# Replacements in a nanobody against a STAS/SEC14 domain-containing protein

The target is a bacterial STAS/SEC14 domain-containing protein: MSSVKPEFIDHNNKKIFYLNFSNMEKDIIPAFMEEAKQILSSNPPTSVLFLANVNKMSFDKVIVKNFVGFFKFTKTYTKRTAVIGLDTIKKMLYEAVLVLSGRGNENIRVFDGPNAEAKAKDWLTI

The starting nanobody, numbered sequentially, is: DVQLQASGGGSVQAGGSLRLSCVASQNIDSFIAMGWYRQVPGSQRERVALINSHSASYAGSVEGRFTISRDNAKNSIYLQMNNLKPEDSAVYYCRAAARISYWGQGTQVTVSS

This is the structural model for those sequences.
Amino acid sequence: MSSVKPEFIDHNNKKIFYLNFSNMEKDIIPAFMEEAKQILSSNPPTSVLFLANVNKMSFDKVIVKNFVGFFKFTKTYTKRTAVIGLDTIKKMLYEAVLVLSGRGNENIRVFDGPNAEAKAKDWLTI
Amino acid sequence: DVQLQASGGGSVQAGGSLRLSCVASQNIDSFIAMGWYRQVPGSQRERVALINSHSASYAGSVEGRFTISRDNAKNSIYLQMNNLKPEDSAVYYCRAAARISYWGQGTQVTVSS
Repeated sequence: MSSVKPEFIDHNNKKIFYLNFSNMEKDIIPAFMEEAKQILSSNPPTSVLFLANVNKMSFDKVIVKNFVGFFKFTKTYTKRTAVIGLDTIKKMLYEAVLVLSGRGNENIRVFDGPNAEAKAKDWLTI
Repeated sequence: DVQLQASGGGSVQAGGSLRLSCVASQNIDSFIAMGWYRQVPGSQRERVALINSHSASYAGSVEGRFTISRDNAKNSIYLQMNNLKPEDSAVYYCRAAARISYWGQGTQVTVSS
């Protein structure tokens, strides 16, 4: 059973920082992000493999702003990021978050389909 | 299944204080956050305070007057409400947020002018 909190998980002898936002109610997202930031503060720059699951999330202007700030914060720590759970509407919001947070797309990939999580984990741990 | 039991409501005069308690049926470290919400009839439930293991946050209307705290050993959170105003009158609900949220039954707070 996966934790509801941000946590490192093992895959192919590497650690993946798993951010499970799936079905998370909008007003809890900032608390989840704050917990994630506290965990990340002890990690070296450019060292973290992120897996973000945004399946069945609801978005509004406030949540988009929260994600922009979060992506800015995590940029320092990121080696690679995989995103799963994006639908068509969320892909438009995702692109806006990338632009506003100043993130390029070189170290971030989106994975779709029934094997998205497995593909994401494998790509993260190359 | 998670159960939350809220208590500590009552009637007080404006300027008074009350302390709300909420006991969870499981270890509160298992939740992303816990908090207090309030609702008057005919309105949407509004956030009053949220707390996790690192920090607390408050609605602007209660900041400086209300303090949320947690006691992991007792699986509880508390809301200390000082300098109460008639506008604080509402049913106060405890919330525990995990993948979904769990809610207590609520406790009535009535502040007389």

All structures and binding outcomes here are computed predictions, untested by experiment.

## 1. D29->E/H54->K

The binder's D29, in CDR1, makes a backbone hydrogen bond to target K5. Its H54, in CDR2, rests against target E35 and Q38 and hydrogen-bonds to E35. Is this variant predicted to bind better than, worse than or the same as the starting design?

Worse, and no dependable binding mode emerges. Lysine complements E35 in charge, but may be a poor substitute for a flat ring. The starting design remains the current lead.

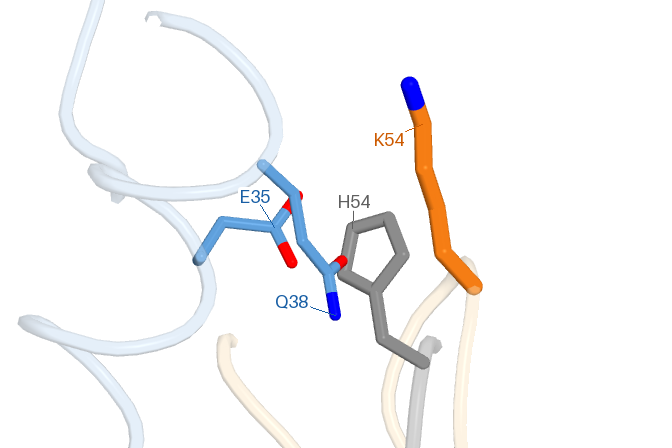
H54->K near target E35 and Q38, with the old side chain gray, the new one orange and target residues blue. Throughout, dashed lines are the polar contacts of just the one model drawn; the description keeps to bonds found in a majority of the models.

## 2. A98->G/S101->E

In CDR3, A98 touches target V4 and S101 hydrogen-bonds to target E25. Is the target expected to be bound less tightly after these replacements?

Yes, less tightly, with the binder's placement uncertain. Glycine removes a packing methyl group, while glutamate probably repels E25.

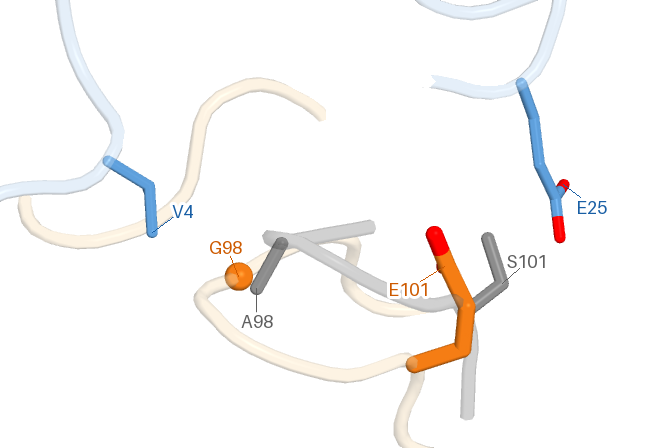
A98->G/S101->E near target V4 and E25.

## 3. I32->N/S53->A

I32, in CDR1, nestles among target V4, M24, I28, A31 and F32. S53, in CDR2, hydrogen-bonds to target E35. Would this variant be predicted to outcompete the current lead?

No, it would plausibly lose by a wide margin, and it has no reliable pose. A polar amide likely suits this hydrophobic patch poorly, and alanine lacks serine's hydroxyl.

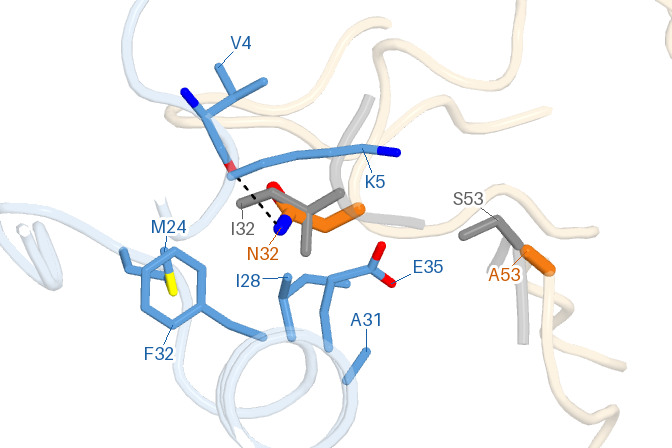
I32->N/S53->A with target V4, M24, I28, A31, F32 and E35.

## 4. F31->D/R99->N

The binder's F31, in CDR1, grazes target K5, and R99, in CDR3, lies against target V4. Is this variant worth synthesizing for tighter binding?

No, it is predicted to bind far worse, with no settled position on the target. Asparagine may be too short to replace arginine's packing, and exchanging a ring for a charge could disturb CDR1.

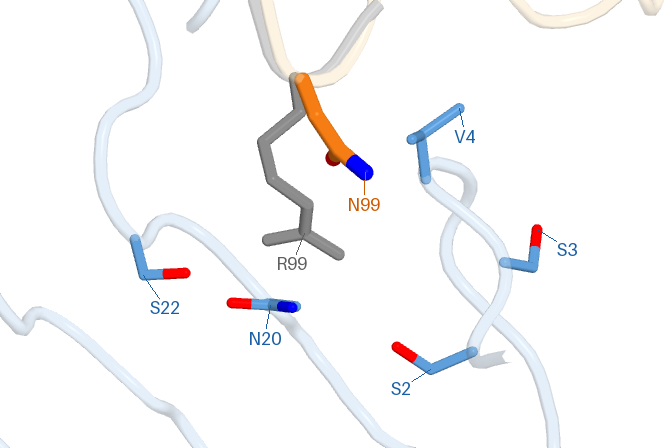
R99->N near target V4, N20 and S22, with the variant overlaid on the earlier design's pose.

## 5. S53->Y/R95->K

S53 hydrogen-bonds to target E35. R95, in CDR3, forms salt bridges with target E25 and D27 and leans on I28. Does the prediction come out better, worse or the same?

Worse, and the docking is uncertain. Lysine keeps the charge but lacks arginine's broad, forked tip, which may matter here. Tyrosine could also crowd the target's helix.

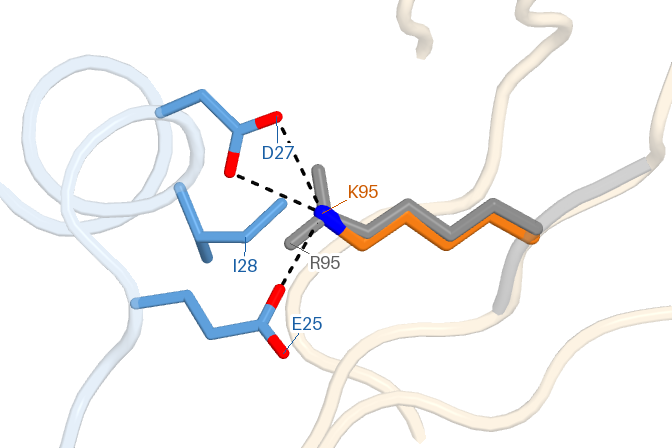
R95->K near target E25, D27 and I28.

## 6. S30->G/I32->M

In CDR1, S30 only brushes target V4, while I32 sits in the hydrophobic patch. Is a looser hold on the target expected?

Yes, a looser one, without a trustworthy pose. Methionine is hydrophobic but longer and unbranched, so shape may count. Glycine might also make the loop too flexible.

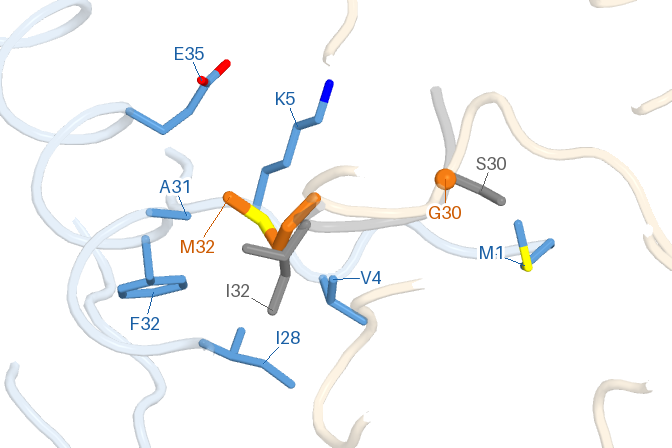
S30->G/I32->M with target V4, I28, A31 and F32.

## 7. R99->Y/S101->F

R99 contacts target V4, and S101 hydrogen-bonds to target E25. Would this variant be expected to outcompete the current lead?

No, it would plausibly lose heavily, and no clear binding mode appears. Two rings may overcrowd CDR3, and phenylalanine's side chain cannot hydrogen-bond to E25.

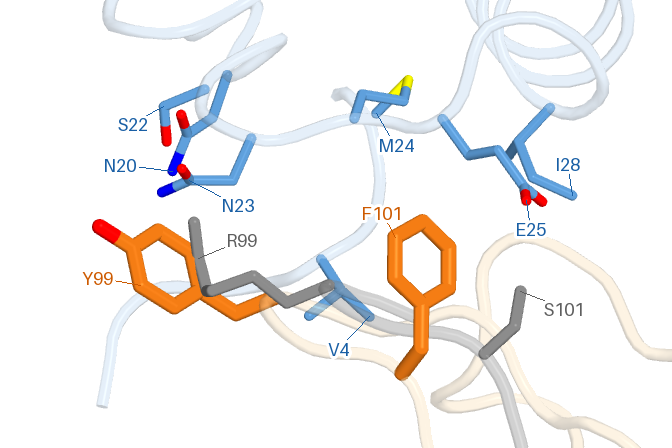
R99->Y/S101->F near target V4, M24 and E25.

## 8. D29->E/I32->V

D29 bonds to target K5 through the backbone, and I32 fills the patch between target V4 and F32. Do the predictions make this variant worth synthesizing?

No, it probably binds worse, and its placement is unresolved. Each replacement changes only one carbon, and the contacts offer no explanation. D29->E is shared with the first variant, which casts suspicion on it without isolating it.

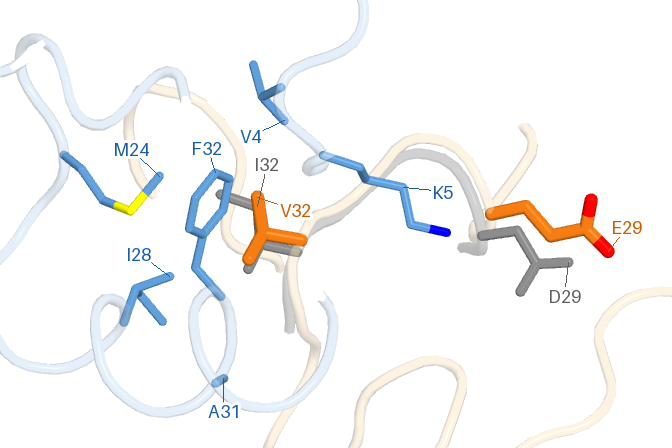
D29->E/I32->V with target V4, K5, I28 and F32.

## 9. H54->L/A97->W

H54 contacts target E35 and Q38, and A97, in CDR3, sits against target I28. Is modelled binding better, worse or the same?

Far worse, with no convincing pose. Tryptophan probably needs much more room than alanine leaves, though losing the ring at 54 may contribute.

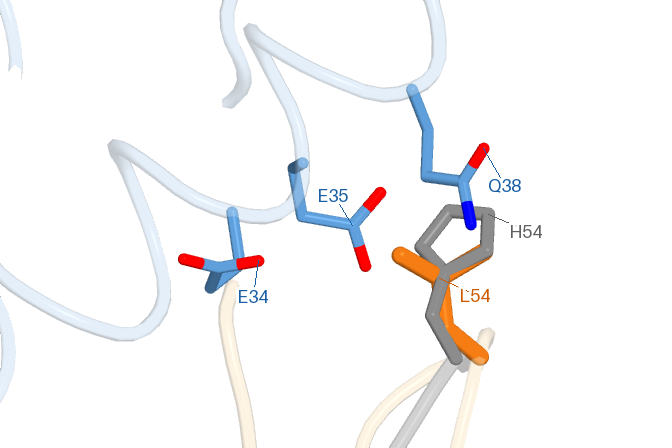
H54->L near target E34, E35 and Q38.

## 10. S30->D/H54->F

S30 skims target V4. H54 lies on target E35 and Q38, hydrogen-bonding to the former. Is the target predicted to be bound less tightly?

No, more tightly, and this variant becomes the current lead. D30 still only skims V4, while F54 keeps the packing without the hydrogen bond. Binder L50 and S55 gain contact with target I28 and E34, respectively, but I32 leaves target A31 and S53 loses its bond to E35. A flat ring against the helix may matter more than hydrogen bonding, although D30 could share the credit.

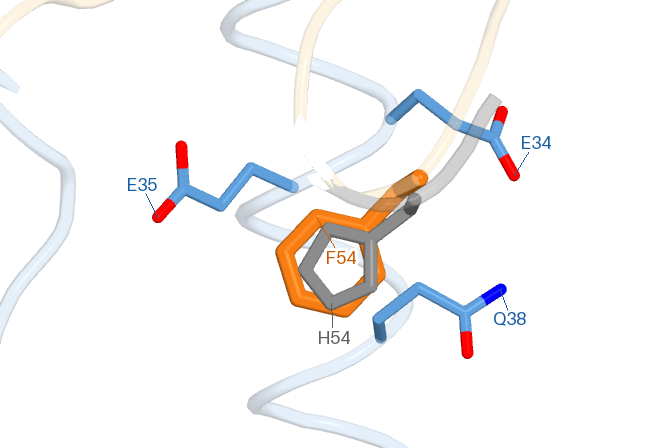
H54->F near target E34, E35 and Q38.

## 11. N52->I/R99->Y

N52, in CDR2, hydrogen-bonds to the backbone of target A31, and R99 rests on target V4. Would this variant outcompete the current lead in the predictions?

No, it would plausibly fall far behind, and its position is undetermined. Isoleucine cannot make the amide's hydrogen bond. R99->Y, also present in variant 7, may again fit badly.

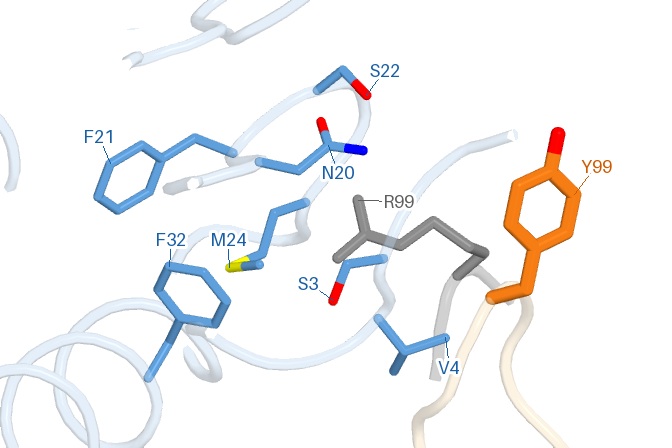
R99->Y near target V4, N20 and S22, with the variant superimposed on the earlier design's pose.

## 12. I32->T/A33->V

I32 now contacts target V4, I28 and F32. Its CDR1 neighbor A33 lightly touches target I28 and A31. Is this variant a good candidate for synthesis?

No, predicted binding is far worse, with no dependable pose. Threonine brings a hydroxyl into nonpolar surroundings, and valine may be too bulky at 33.

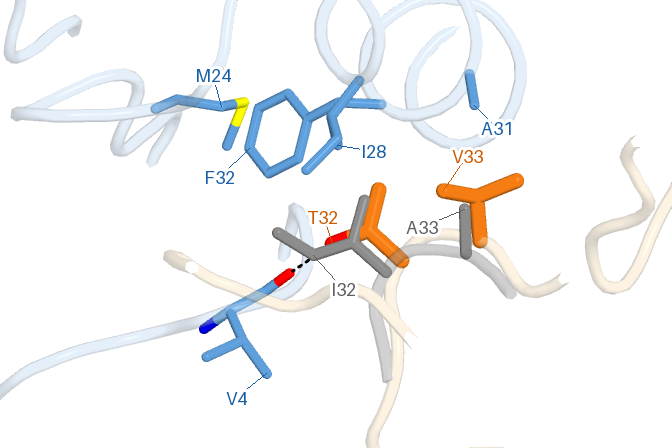
I32->T/A33->V with target V4, I28, A31 and F32.

## 13. F54->R/S55->T

In CDR2, F54 covers target E35 and Q38, and S55 touches target E34. Is predicted binding better, worse or the same?

Worse. R54 reaches only Q38, forming no salt bridge with E35, and T55 trades E34 for a faint touch on Q38. Elsewhere, I32 meets target M24, R99 meets target N23 and S53 regains its bond to E35. These gains apparently cannot offset the reduced packing on the helix.

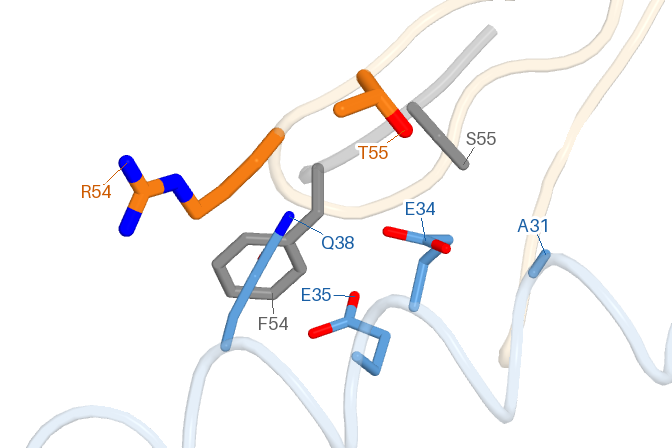
F54->R/S55->T near target E34, E35 and Q38.

## 14. N52->V/R95->I

N52 bonds to the backbone of target A31, while R95 pairs with target E25 and D27 and touches I28. Is binding expected to loosen?

Yes, it is expected to loosen. The binder adopts a different pose, with V52 against target A96 and L100, and I95 against target M92. Removing both polar anchors likely leaves too little to specify the original site.

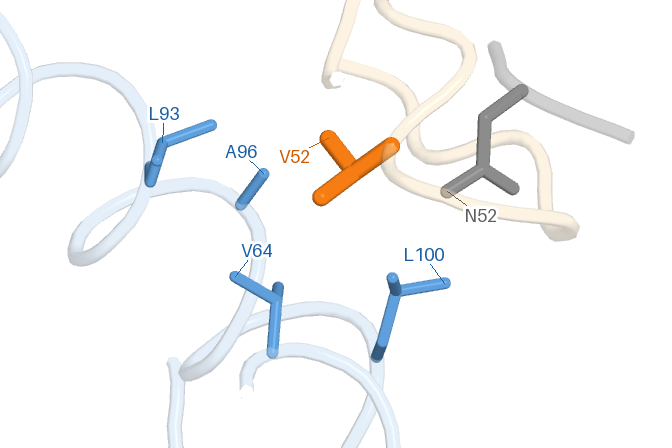
N52->V near target V64, L93, A96 and L100, with the old binder laid onto the new pose.

## 15. R95->M/R99->V

R95 bridges target E25 and D27, and R99 lies along target V4. Would this variant be predicted to outcompete the current lead?

No, it would plausibly lose badly, and it finds no reliable placement. Methionine cannot form salt bridges, and valine has little reach. Losing two positive charges probably hurts beside these acidic residues.

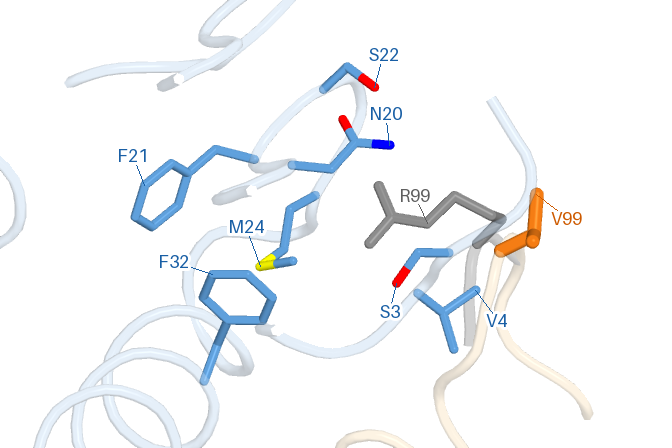
R99->V near target V4, N20 and S22.

## 16. F54->K/R95->Y

F54 rests on target E35 and Q38, and R95 pairs with target E25 and D27. Is this variant worth making for tighter binding?

No, it is expected to bind far worse, and the pose is uncertain. Both the ring on the helix and the salt-bridging arginine are gone, and either loss could be responsible.

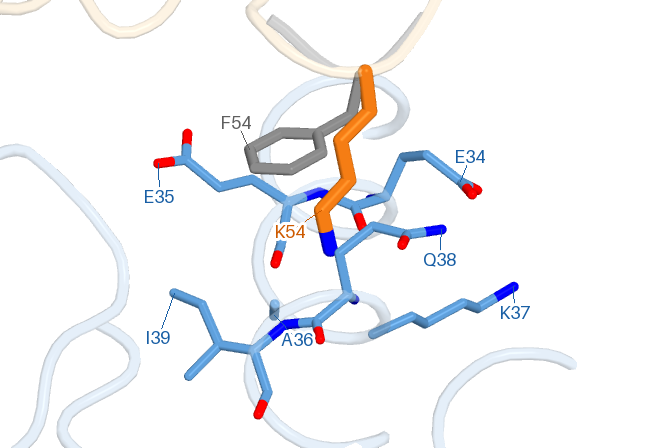
F54->K near target E34, E35 and Q38, with the variant overlaid on the earlier design's pose.

## 17. F31->L/N52->Q

The binder's F31 makes slight contact with target K5, and N52 hydrogen-bonds to the backbone of target A31. Is this variant predicted to be better, worse or the same?

Far better, and it becomes the current lead. Q52 keeps the hydrogen bond and also packs against A31, while L31 grazes target V4 and K5. I32 recovers target M24 and A31, and S53 bonds to K5. Binder Y37 loses its hydrogen bond to target D27, and the L50 and S55 contacts disappear. The longer amide may seat the binder more snugly, but its effect cannot be separated from leucine's.

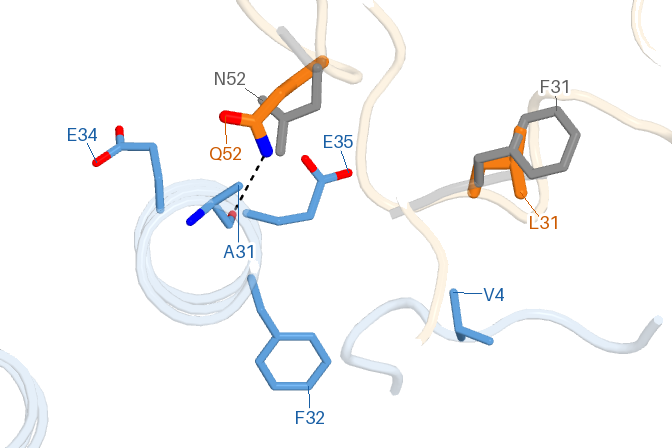
F31->L/N52->Q with target V4, A31, F32 and E35.

## 18. R95->Y/I100->P

R95 now forms its salt bridge with target D27 alone, and I100, in CDR3, lies against target E25. Is the target expected to be held less tightly?

Yes, much less tightly, with no clear binding mode. Tyrosine gives up the salt bridge, and proline may distort the loop beside E25.

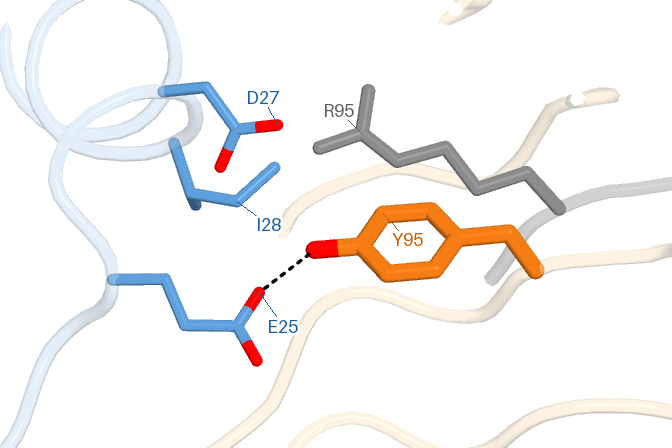
R95->Y near target E25, D27 and I28.

## 19. Q26->V/I32->V

Q26, in CDR1, has no persistent contact with the target. I32 touches target V4, M24, I28, A31 and F32. Would this variant be expected to outcompete the current lead?

Yes, plausibly it would, and both replacements are kept. V26 packs against target M1, and V32 retains the patch except for M24. D29 gains a salt bridge with target K5, and S53 a backbone hydrogen bond to target E35. The new contact with M1 may help secure CDR1. Since I32->V also appears in the weaker variant 8, its value likely depends on the accompanying residues, or it may simply be tolerated.

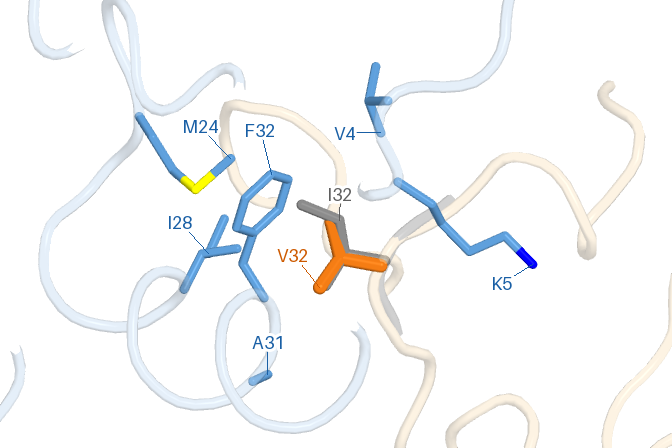
I32->V with target V4, M24, I28, A31 and F32.

## What the predictions favor

The best design overall is variant 19: DVQLQASGGGSVQAGGSLRLSCVASVNIDDLVAMGWYRQVPGSQRERVALIQSFSASYAGSVEGRFTISRDNAKNSIYLQMNNLKPEDSAVYYCRAAARISYWGQGTQVTVSS

It carries Q26->V/S30->D/F31->L/I32->V/N52->Q/H54->F. It is predicted to bind far better than the starting design, and its interface is modelled with confidence.

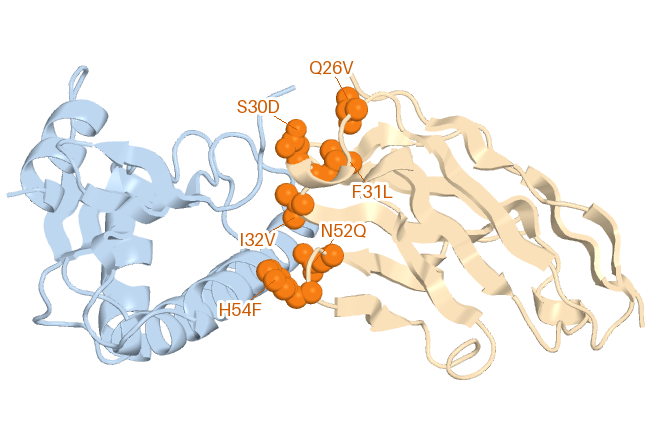
The final complex, with the target pale blue, the binder pale orange and side chains that differ from the start as orange spheres.

Because replacements come in pairs, each preference is an inference. At the center, the predictions favor a compact, branched hydrophobic residue at binder position 32, facing target V4, I28, A31 and F32. Beside target I28, binder A97 probably needs to stay small.

Along the target's helix, they favor an amide at 52, with glutamine both touching A31 and bonding to its backbone. A serine at 53 hydrogen-bonds to target K5 and E35, and a flat ring at 54 covers target E35, Q38 and I39.

At the target's N-terminus, binder V2, V26 and L31 supply nonpolar contact with M1. Binder D29 pairs with target K5, while D30 lies against target S2 and S3 and makes a backbone hydrogen bond with V4.

In CDR3, the predictions favor keeping both arginines. R95 pairs with target D27, and R99 packs against target V4 and N20 while bonding to the backbone of N20, S22 and E25. Binder I100 and S101 also engage E25, through packing and hydrogen bonds respectively.

The changes to avoid are polar side chains at 32, hydrophobic ones at 52, lysine or arginine at 54, replacement of either CDR3 arginine, and added bulk, proline or negative charge in CDR3.